Scientist: The target is a putative pre-16S rRNA nuclease from Acidobacteriota, or possibly one domain of it: MTDMDSQPLSRTLAIDIGDAFVGLAMTDRLGVTIEPLFTLRRTRLKDDVKNIARLVRKHEITEIVAGLPLNMDGTEGKRALVSREFAEAVAQATGIAVVCFDERLTTREAHERLNQAGYGTQNRKEVLDQVAAVVLLESYLAEKAYRAARETPPVV

The starting design is a 63-residue minibinder: QMSDAEELRYLIRLAKEQASKGEPDPKTLNGFMRLIKDSKDPEIKEEAIKAHDEYLFAYLDSD

Computed backbone of the complex, before any changes:
């Protein structure tokens, strides 16, 4: 019998930081599936970060990725600076480093998924932020796995 | 199909039932969020915000 029952918990939280709302998604406890969580309403930075910190403790989050809303030319504008400020505050409050990840394609993918699922009507606004967080998390984990596969030397 | 007021009442009842069972559900938060984002009635939005925030606190404190 292999010791597959004692796997390490690896739970990643994705944060899609908007002006008025924050979309949230995370992996399951096995790190296998990605699920939307919910959307937080932004209030004050300190209070928003406190709620994220409580969420991190509740779900035993071990890794955090935040969307970085770059300009179309790949440069950072005001939105990217706000996102980095939020991410830094989350890192300070949780003790978990926050990876800022390029989200230029994430919004388009989120819209495509909502269209395919039939969310082209009144439910779209309430779930769009969460779907964007799911796409962000999927993209991040895929990139991380791709880099790991290229960087892992064979062991003899 | 439901008016915003009827939906808010339903969500508040659901939230109380879930909290009493110790089984909070993020879908209930999303229901409140729809009203916060989309309702045209400022009294409904204000009550949805209060109910959302109370339930969020309970959700984050649950095991």
């Amino acid at each position: 019998m292999t010791d597959m029952d004692s796997q390490p918990l690896s739970r990643t939280l994705a944060i899609d930081i908007g002006d008025a709302f924050v979309g949230l998604a995370m992996t399951d406890r096995l790190g296998v599936t990605i699920e939307p969580l919910f959307t937080l309403r932004r209030t004050r930075l300190k209070d928003d970060v406190k709620n994220i910190a409580r969420l991190v403790r509740k779900h035993e989050i071990t890794e955090i990725v935040a969307g970085l809303p770059l300009n179309m030319d790949g440069t950072e504008g005001k939105r990217a600076l706000v996102s980095r400020e939020f991410a830094e505050a989350v890192a300070q409050a949780t003790g978990i480093a926050v990876v800022c990840f390029d989200e230029r394609l994430t919004t388009r993918e989120a819209h495509e998924r909502l269209n395919q699922a039939g969310y082209g009507t009144q439910n779209r606004k309430e779930v769009l932020d969460q779907v964007a967080a799911v796409v962000l998390l999927e993209s991040y984990l895929a990139e991380k796995a791709y880099r790991a596969a290229r960087e892992t030397p064979p062991v003899v | 199909q439901m008016s915003d007021a009827e939906e808010l009442r339903y969500l508040i009842r659901l939230a109380k039932e879930q909290a009493s069972k110790g089984e909070p559900d993020p879908k209930t938060l999303n229901g409140f969020m729809r009203l916060i984002k989309d309702s045209k009635d400022p009294e409904i939005k204000e009550e949805a915000i209060k109910a959302h925030d109370e339930y969020l606190f309970a959700y984050l404190d649950s095991d």

Where do they meet?

Colleague: The binder's second and third helices lie against target strands carrying Phe21 and Leu37 through Arg41. Target helices supply Asn51, Arg54, Leu55, Lys58 and His59, along with Lys125, Glu126, Asp129 and Gln130. The structures and binding effects are all computed, not measured, and may be mistaken.

Scientist: With that design as the template, the first candidate is F57D. The binder's Phe57, in the third helix, rests against target Arg54. Do the predictions make it worth pursuing for binding?

Colleague: Yes, it is predicted to bind better. Asp57 forms a salt bridge with Arg54, and the binder's Asp61 gains one too. That arginine probably suits acidic partners better than an aromatic ring. This becomes the template.

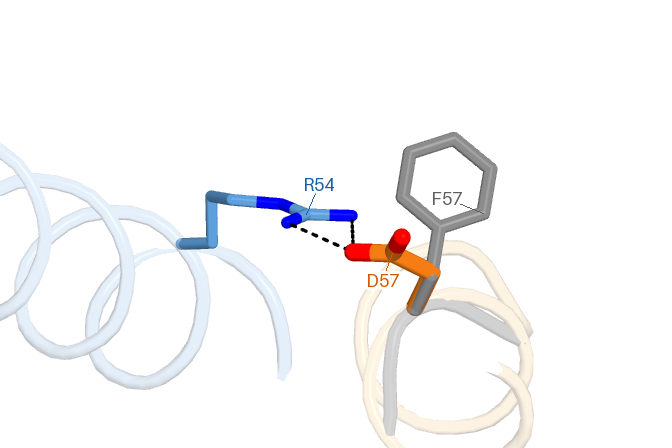
F57D beside target Arg54, with the old side chain gray, the new one orange and target residues blue. Dashes in these pictures mark polar contacts in a single prediction; the discussion ignores those that don't recur across predictions.

Scientist: Gain, loss or no change from L56M? The binder's Leu56, in the same helix, packs against target Phe38 and Leu40.

Colleague: A predicted loss. Methionine keeps Phe38 but not Leu40. Both side chains are hydrophobic, so the branched, less flexible leucine may simply fit better. Leu56 stays.

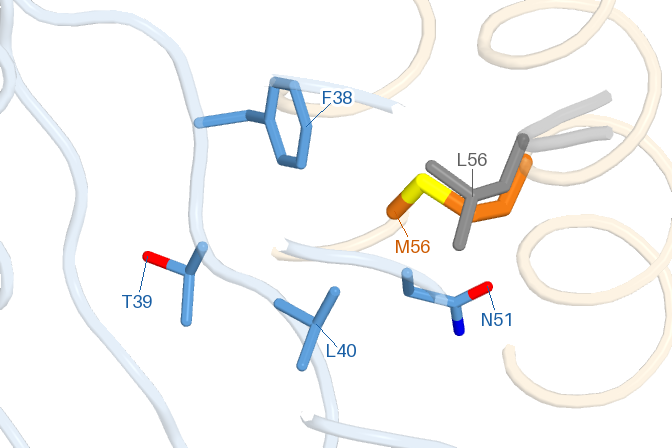
L56M with target Phe38, Thr39, Leu40 and Asn51.

Scientist: The binder's His52, a turn earlier, only grazes target Thr39. Describe the change in predicted affinity from H52V.

Colleague: It falls, so the template stands. Valine makes no lasting contact with the target. Losing so faint a touch hardly explains the result, though valine is also a poor helix former.

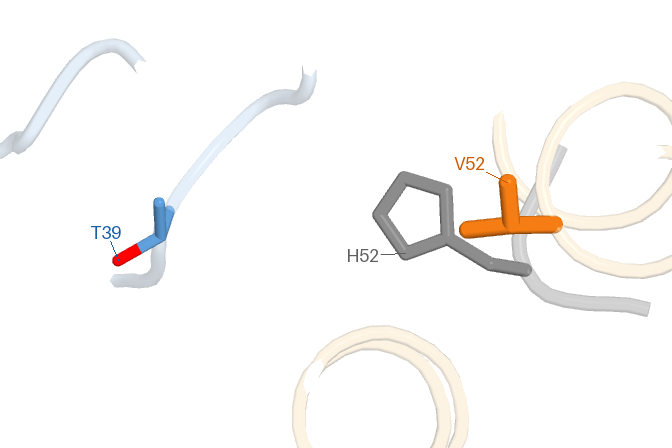
H52V near target Thr39.

Scientist: Is L60P with S62A worth pursuing? The binder's Leu60, late in the third helix, sits against target Asn51, Arg54 and Leu55. Ser62, in the following loop, hydrogen-bonds to target Lys58 through backbone and side chain.

Colleague: No, it is predicted to bind far worse, and no reliable bound arrangement emerges. Proline could disrupt the helix, and alanine lacks serine's hydroxyl, but their effects can't be separated. Neither is kept.

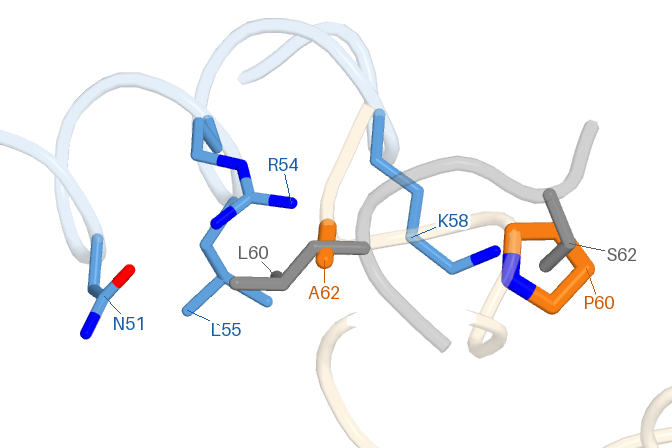
L60P and S62A laid onto the template's pose, with target Asn51, Arg54, Leu55 and Lys58.

Scientist: Next, K37Y with S62I. The binder's Lys37, in the second helix, touches target Phe21, hydrogen-bonds to the Lys125 backbone and pairs with Asp129. Ser62 again starts with its bonds to Lys58. Gain, loss or no change?

Colleague: A loss in the predictions. Tyr37 lies against Phe21 and Lys125 without the polar links, Ile62 has no stable partner, and the binder's Met33 leaves target Thr39. Lost polar bonds at either position could be responsible. The template is unchanged.

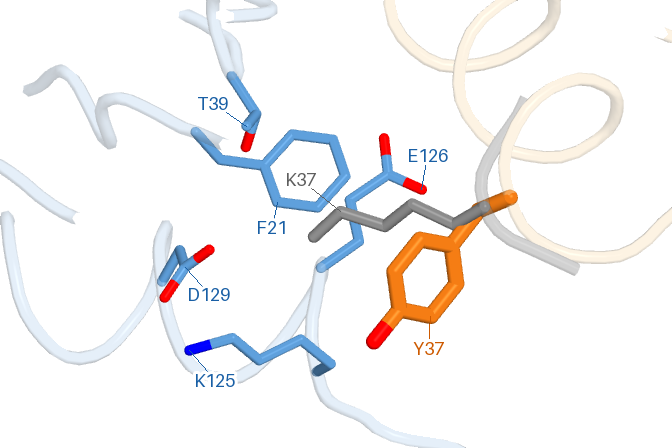
K37Y with target Phe21, Thr39, Lys125, Glu126 and Asp129.

Scientist: The binder's Pro26, at the start of the second helix, contacts target Phe38. How does predicted affinity respond to P26W?

Colleague: It holds about steady. Tryptophan spreads over target Pro36, Leu37 and Phe38, but extra coverage at this edge apparently adds little. Pro26 remains.

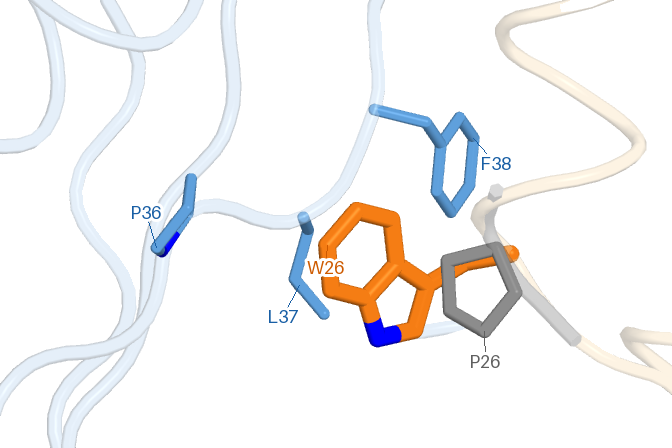
P26W with target Pro36, Leu37 and Phe38.

Scientist: The binder's Met33, midway along that helix, nestles against target Phe21, Thr39 and Arg41. Is M33E worth pursuing?

Colleague: No, it is expected to bind worse. Glutamate touches only Thr39, forming no salt bridge with Arg41, and the binder's Leu56 loses target Leu40. A charge beside Phe21's ring is probably costly to bury. It is set aside.

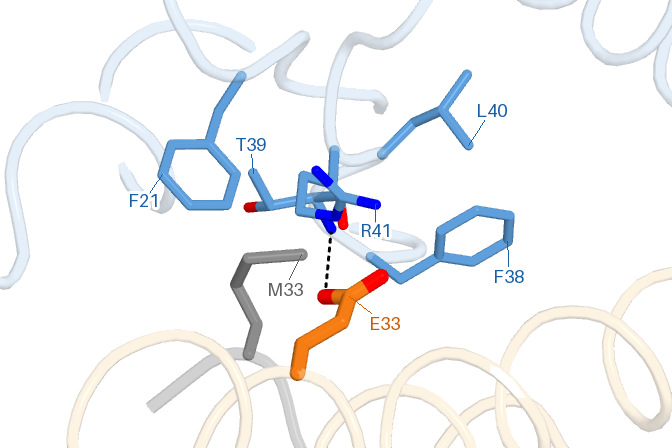
M33E with target Phe21, Phe38, Thr39, Leu40 and Arg41.

Scientist: Now D38V with H52Y. The binder's Asp38, in the second helix, lies against the like-charged target Glu126, and His52 just brushes Thr39. Gain, loss or no change?

Colleague: A predicted gain, and both substitutions enter the template. Val38 meets target Lys125. Tyr52 hydrogen-bonds to the backbone of target Thr39 and Arg41 and packs against Arg41, which the binder's Ile36 now touches too. Relief of repulsion and tyrosine's reach to the strand are both plausible causes, and neither is isolated.

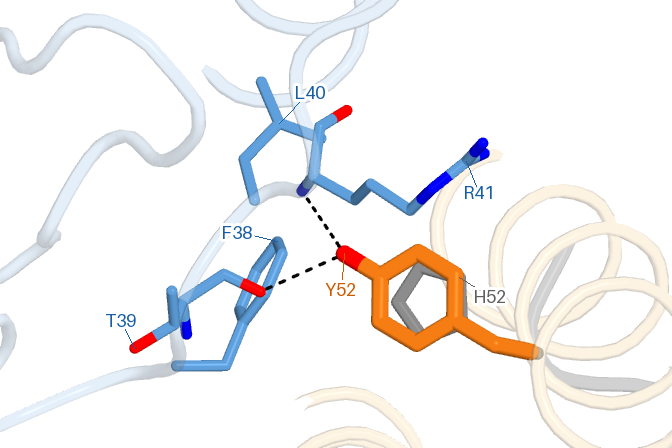
H52Y with target Phe38, Thr39, Leu40 and Arg41.

Scientist: Describe the predicted effect of M33F with Y59E. The binder's Met33 contacts target Phe21, Thr39 and Arg41. Its Tyr59, in the third helix, packs against target Phe38 and Lys58, hydrogen-bonds to His59, and bonds to Lys58 through its own backbone.

Colleague: Predicted affinity falls sharply, so both are dropped. Phe33 keeps Phe21 and Thr39. Glu59 retains the backbone bond and adds a salt bridge to Lys58, but gives up the packing and His59. The binder's Asn30 also loses its bond to target Gln130. Removing the tyrosine ring may be costly, or phenylalanine may be too bulky at 33.

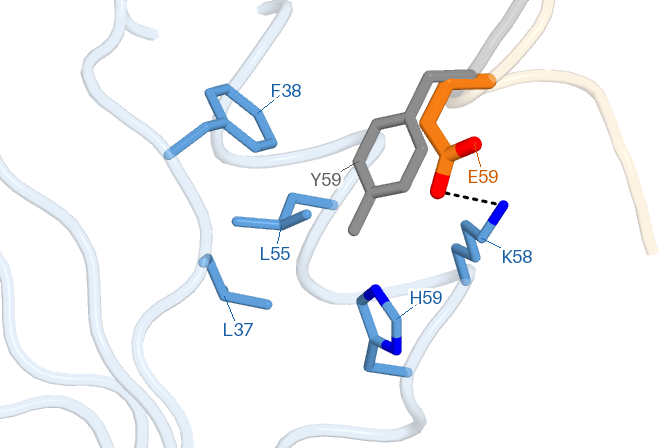
Y59E with target Leu37, Phe38, Leu55, Lys58 and His59.

Scientist: The binder's Val38 now leans on target Lys125. Is V38F worth pursuing?

Colleague: Not for binding, which is predicted to be much the same. The ring reaches target Lys125 and Glu126, while the binder's Lys37 loses its hydrogen bond to the Lys125 backbone. Those changes may cancel. Val38 stays.

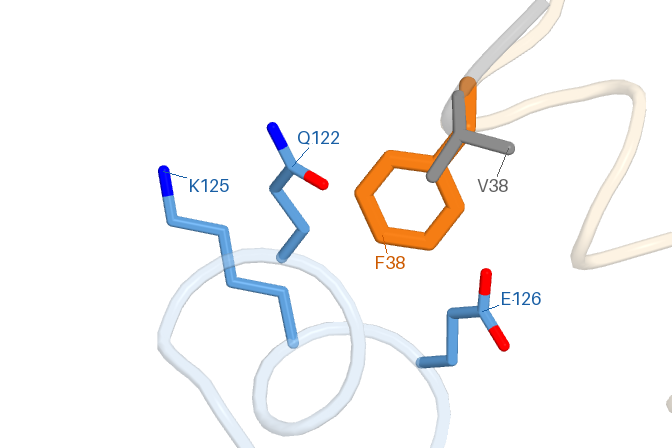
V38F with target Gln122, Lys125 and Glu126.

Scientist: Gain, loss or no change from R34K? The binder's Arg34, in the second helix, has both packing and a salt bridge with target Glu126.

Colleague: Essentially no predicted change. Lysine keeps the packing and the positive charge without the bridge, suggesting that this particular pairing contributes little. The template keeps arginine.

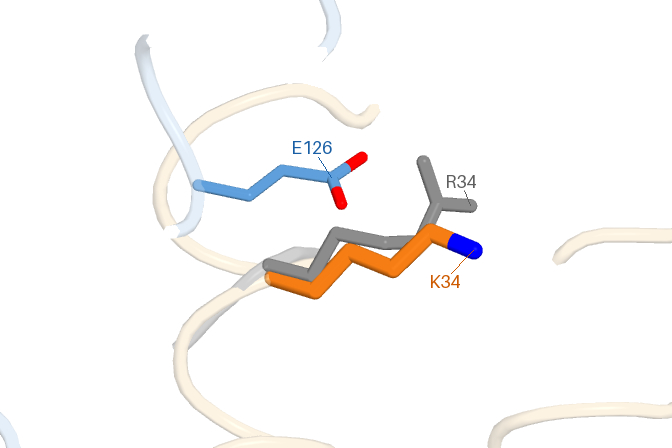
R34K beside target Glu126.

Scientist: The binder's Asn30, a turn earlier, touches target Phe38 and hydrogen-bonds to Gln130 and the backbone of Leu37 and Thr39. What does N30M do to predicted affinity?

Colleague: It stays roughly level. Methionine gives up the hydrogen bonds and lies against Phe38 and Gln130, so packing may compensate for them. Asn30 is retained.

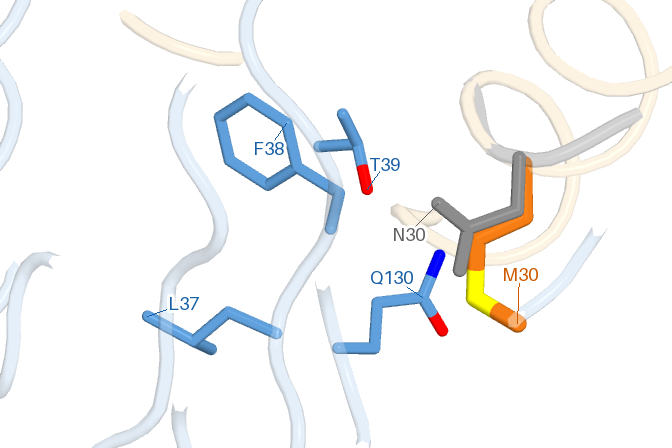
N30M with target Leu37, Phe38, Thr39 and Gln130.

Scientist: Is R34L with I49A worth pursuing? The binder's Arg34 pairs with target Glu126, and its Ile49, in the third helix, rests on target Arg41.

Colleague: No, the model has it binding worse. Leu34 touches Glu126 without a salt bridge, and Ala49 scarcely reaches Arg41. Lys34 lacks the bridge too and is tolerated, which points to the lost charge, the smaller side chain at 49, or both. The template stands.

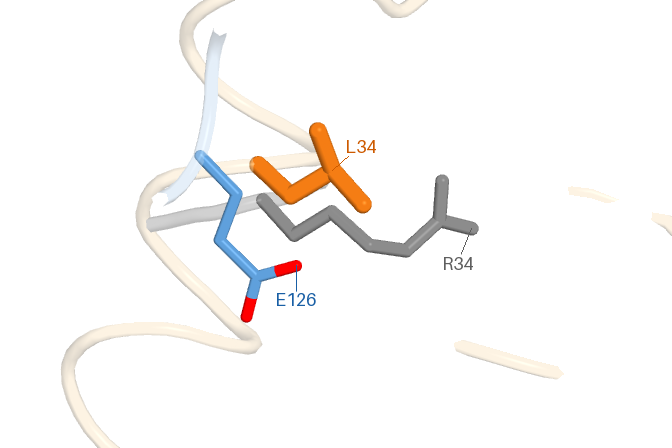
R34L beside target Glu126.

Scientist: Consider K37P. The binder's Lys37 links target Phe21, the Lys125 backbone and Asp129. Gain, loss or no change?

Colleague: A computed loss. Proline touches only target Glu126, and the binder's Ile36 and Ile49 both leave target Arg41. It removes lysine's reach and charge and may distort the helix. Lys37 stays.

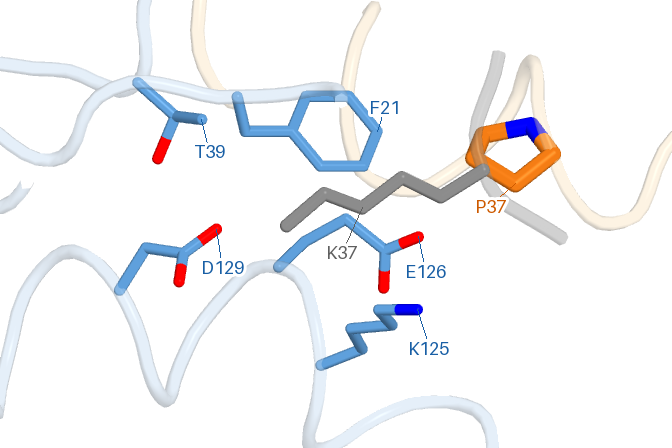
K37P with target Phe21, Thr39, Lys125, Glu126 and Asp129.

Scientist: Describe the change in predicted affinity from L60D, where the binder's leucine contacts target Asn51, Arg54 and Leu55.

Colleague: It drops steeply. Asp60 touches Arg54 and forms a salt bridge with it, but abandons Asn51 and Leu55. Hydrophobic packing probably matters more here than another acid for an arginine already paired with the binder's Asp57 and Asp61. Leu60 remains.

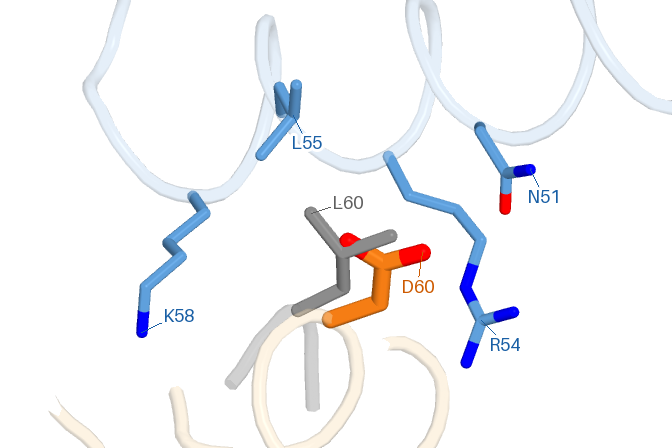
L60D with target Asn51, Arg54, Leu55 and Lys58.

Scientist: Is M33I worth pursuing? The binder's Met33 sits against target Phe21, Thr39 and Arg41.

Colleague: Yes, it is predicted to bind better and becomes the template. Isoleucine keeps Phe21 and Thr39 and lets go of Arg41. The contacts alone don't explain the gain, but a compact, less flexible hydrophobic side chain may fit more snugly.

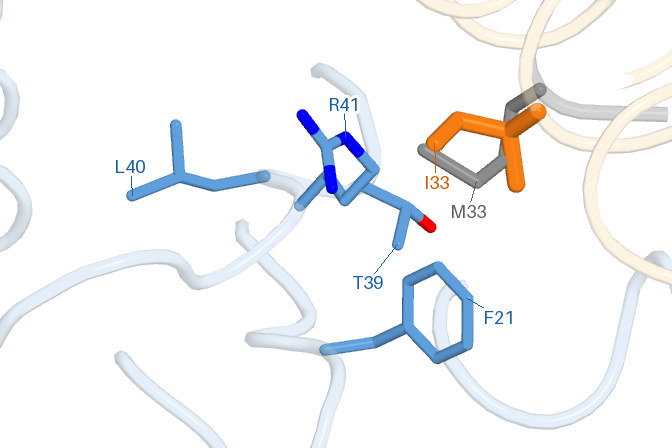
M33I with target Phe21, Thr39, Leu40 and Arg41.

Scientist: Which design comes out best overall?

Colleague: That one, carrying F57D, D38V, H52Y and M33I. It is predicted to bind far better than the start, with a confidently modelled interface. Its sequence is: QMSDAEELRYLIRLAKEQASKGEPDPKTLNGFIRLIKVSKDPEIKEEAIKAYDEYLDAYLDSD

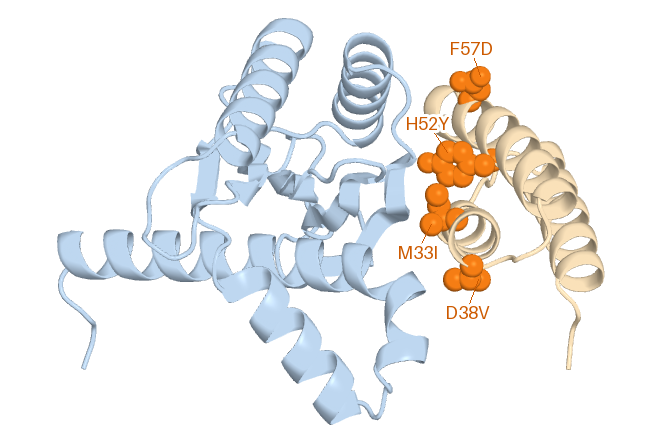
The final complex, with the target pale blue, the binder pale orange and side chains that differ from the start as orange spheres.

Scientist: So what does this target want from a binder?

Colleague: The predictions favor hydrophobic packing supported by well-placed charges. On the binder, that means isoleucine at 33 against target Phe21 and Thr39, leucine at 56 against Phe38, and leucine at 60 against Asn51, Arg54 and Leu55. They also favor aspartate at 57 for target Arg54 and lysine at 37 for Asp129 and the Lys125 backbone.

Evidence from paired substitutions is less certain, but it supports binder Tyr52 reaching the strand backbone, an uncharged residue at 38, Ile49 against target Arg41, Tyr59 against target Phe38, and Ser62 bonding to Lys58. Binder positions 26, 30 and 34 tolerate some change, and extra bulk at 26 or 38 brings no predicted benefit.

The predictions argue against prolines within the contacting helices, valine at 52, methionine at 56, and acids at 33 or 60, even where a new salt bridge forms.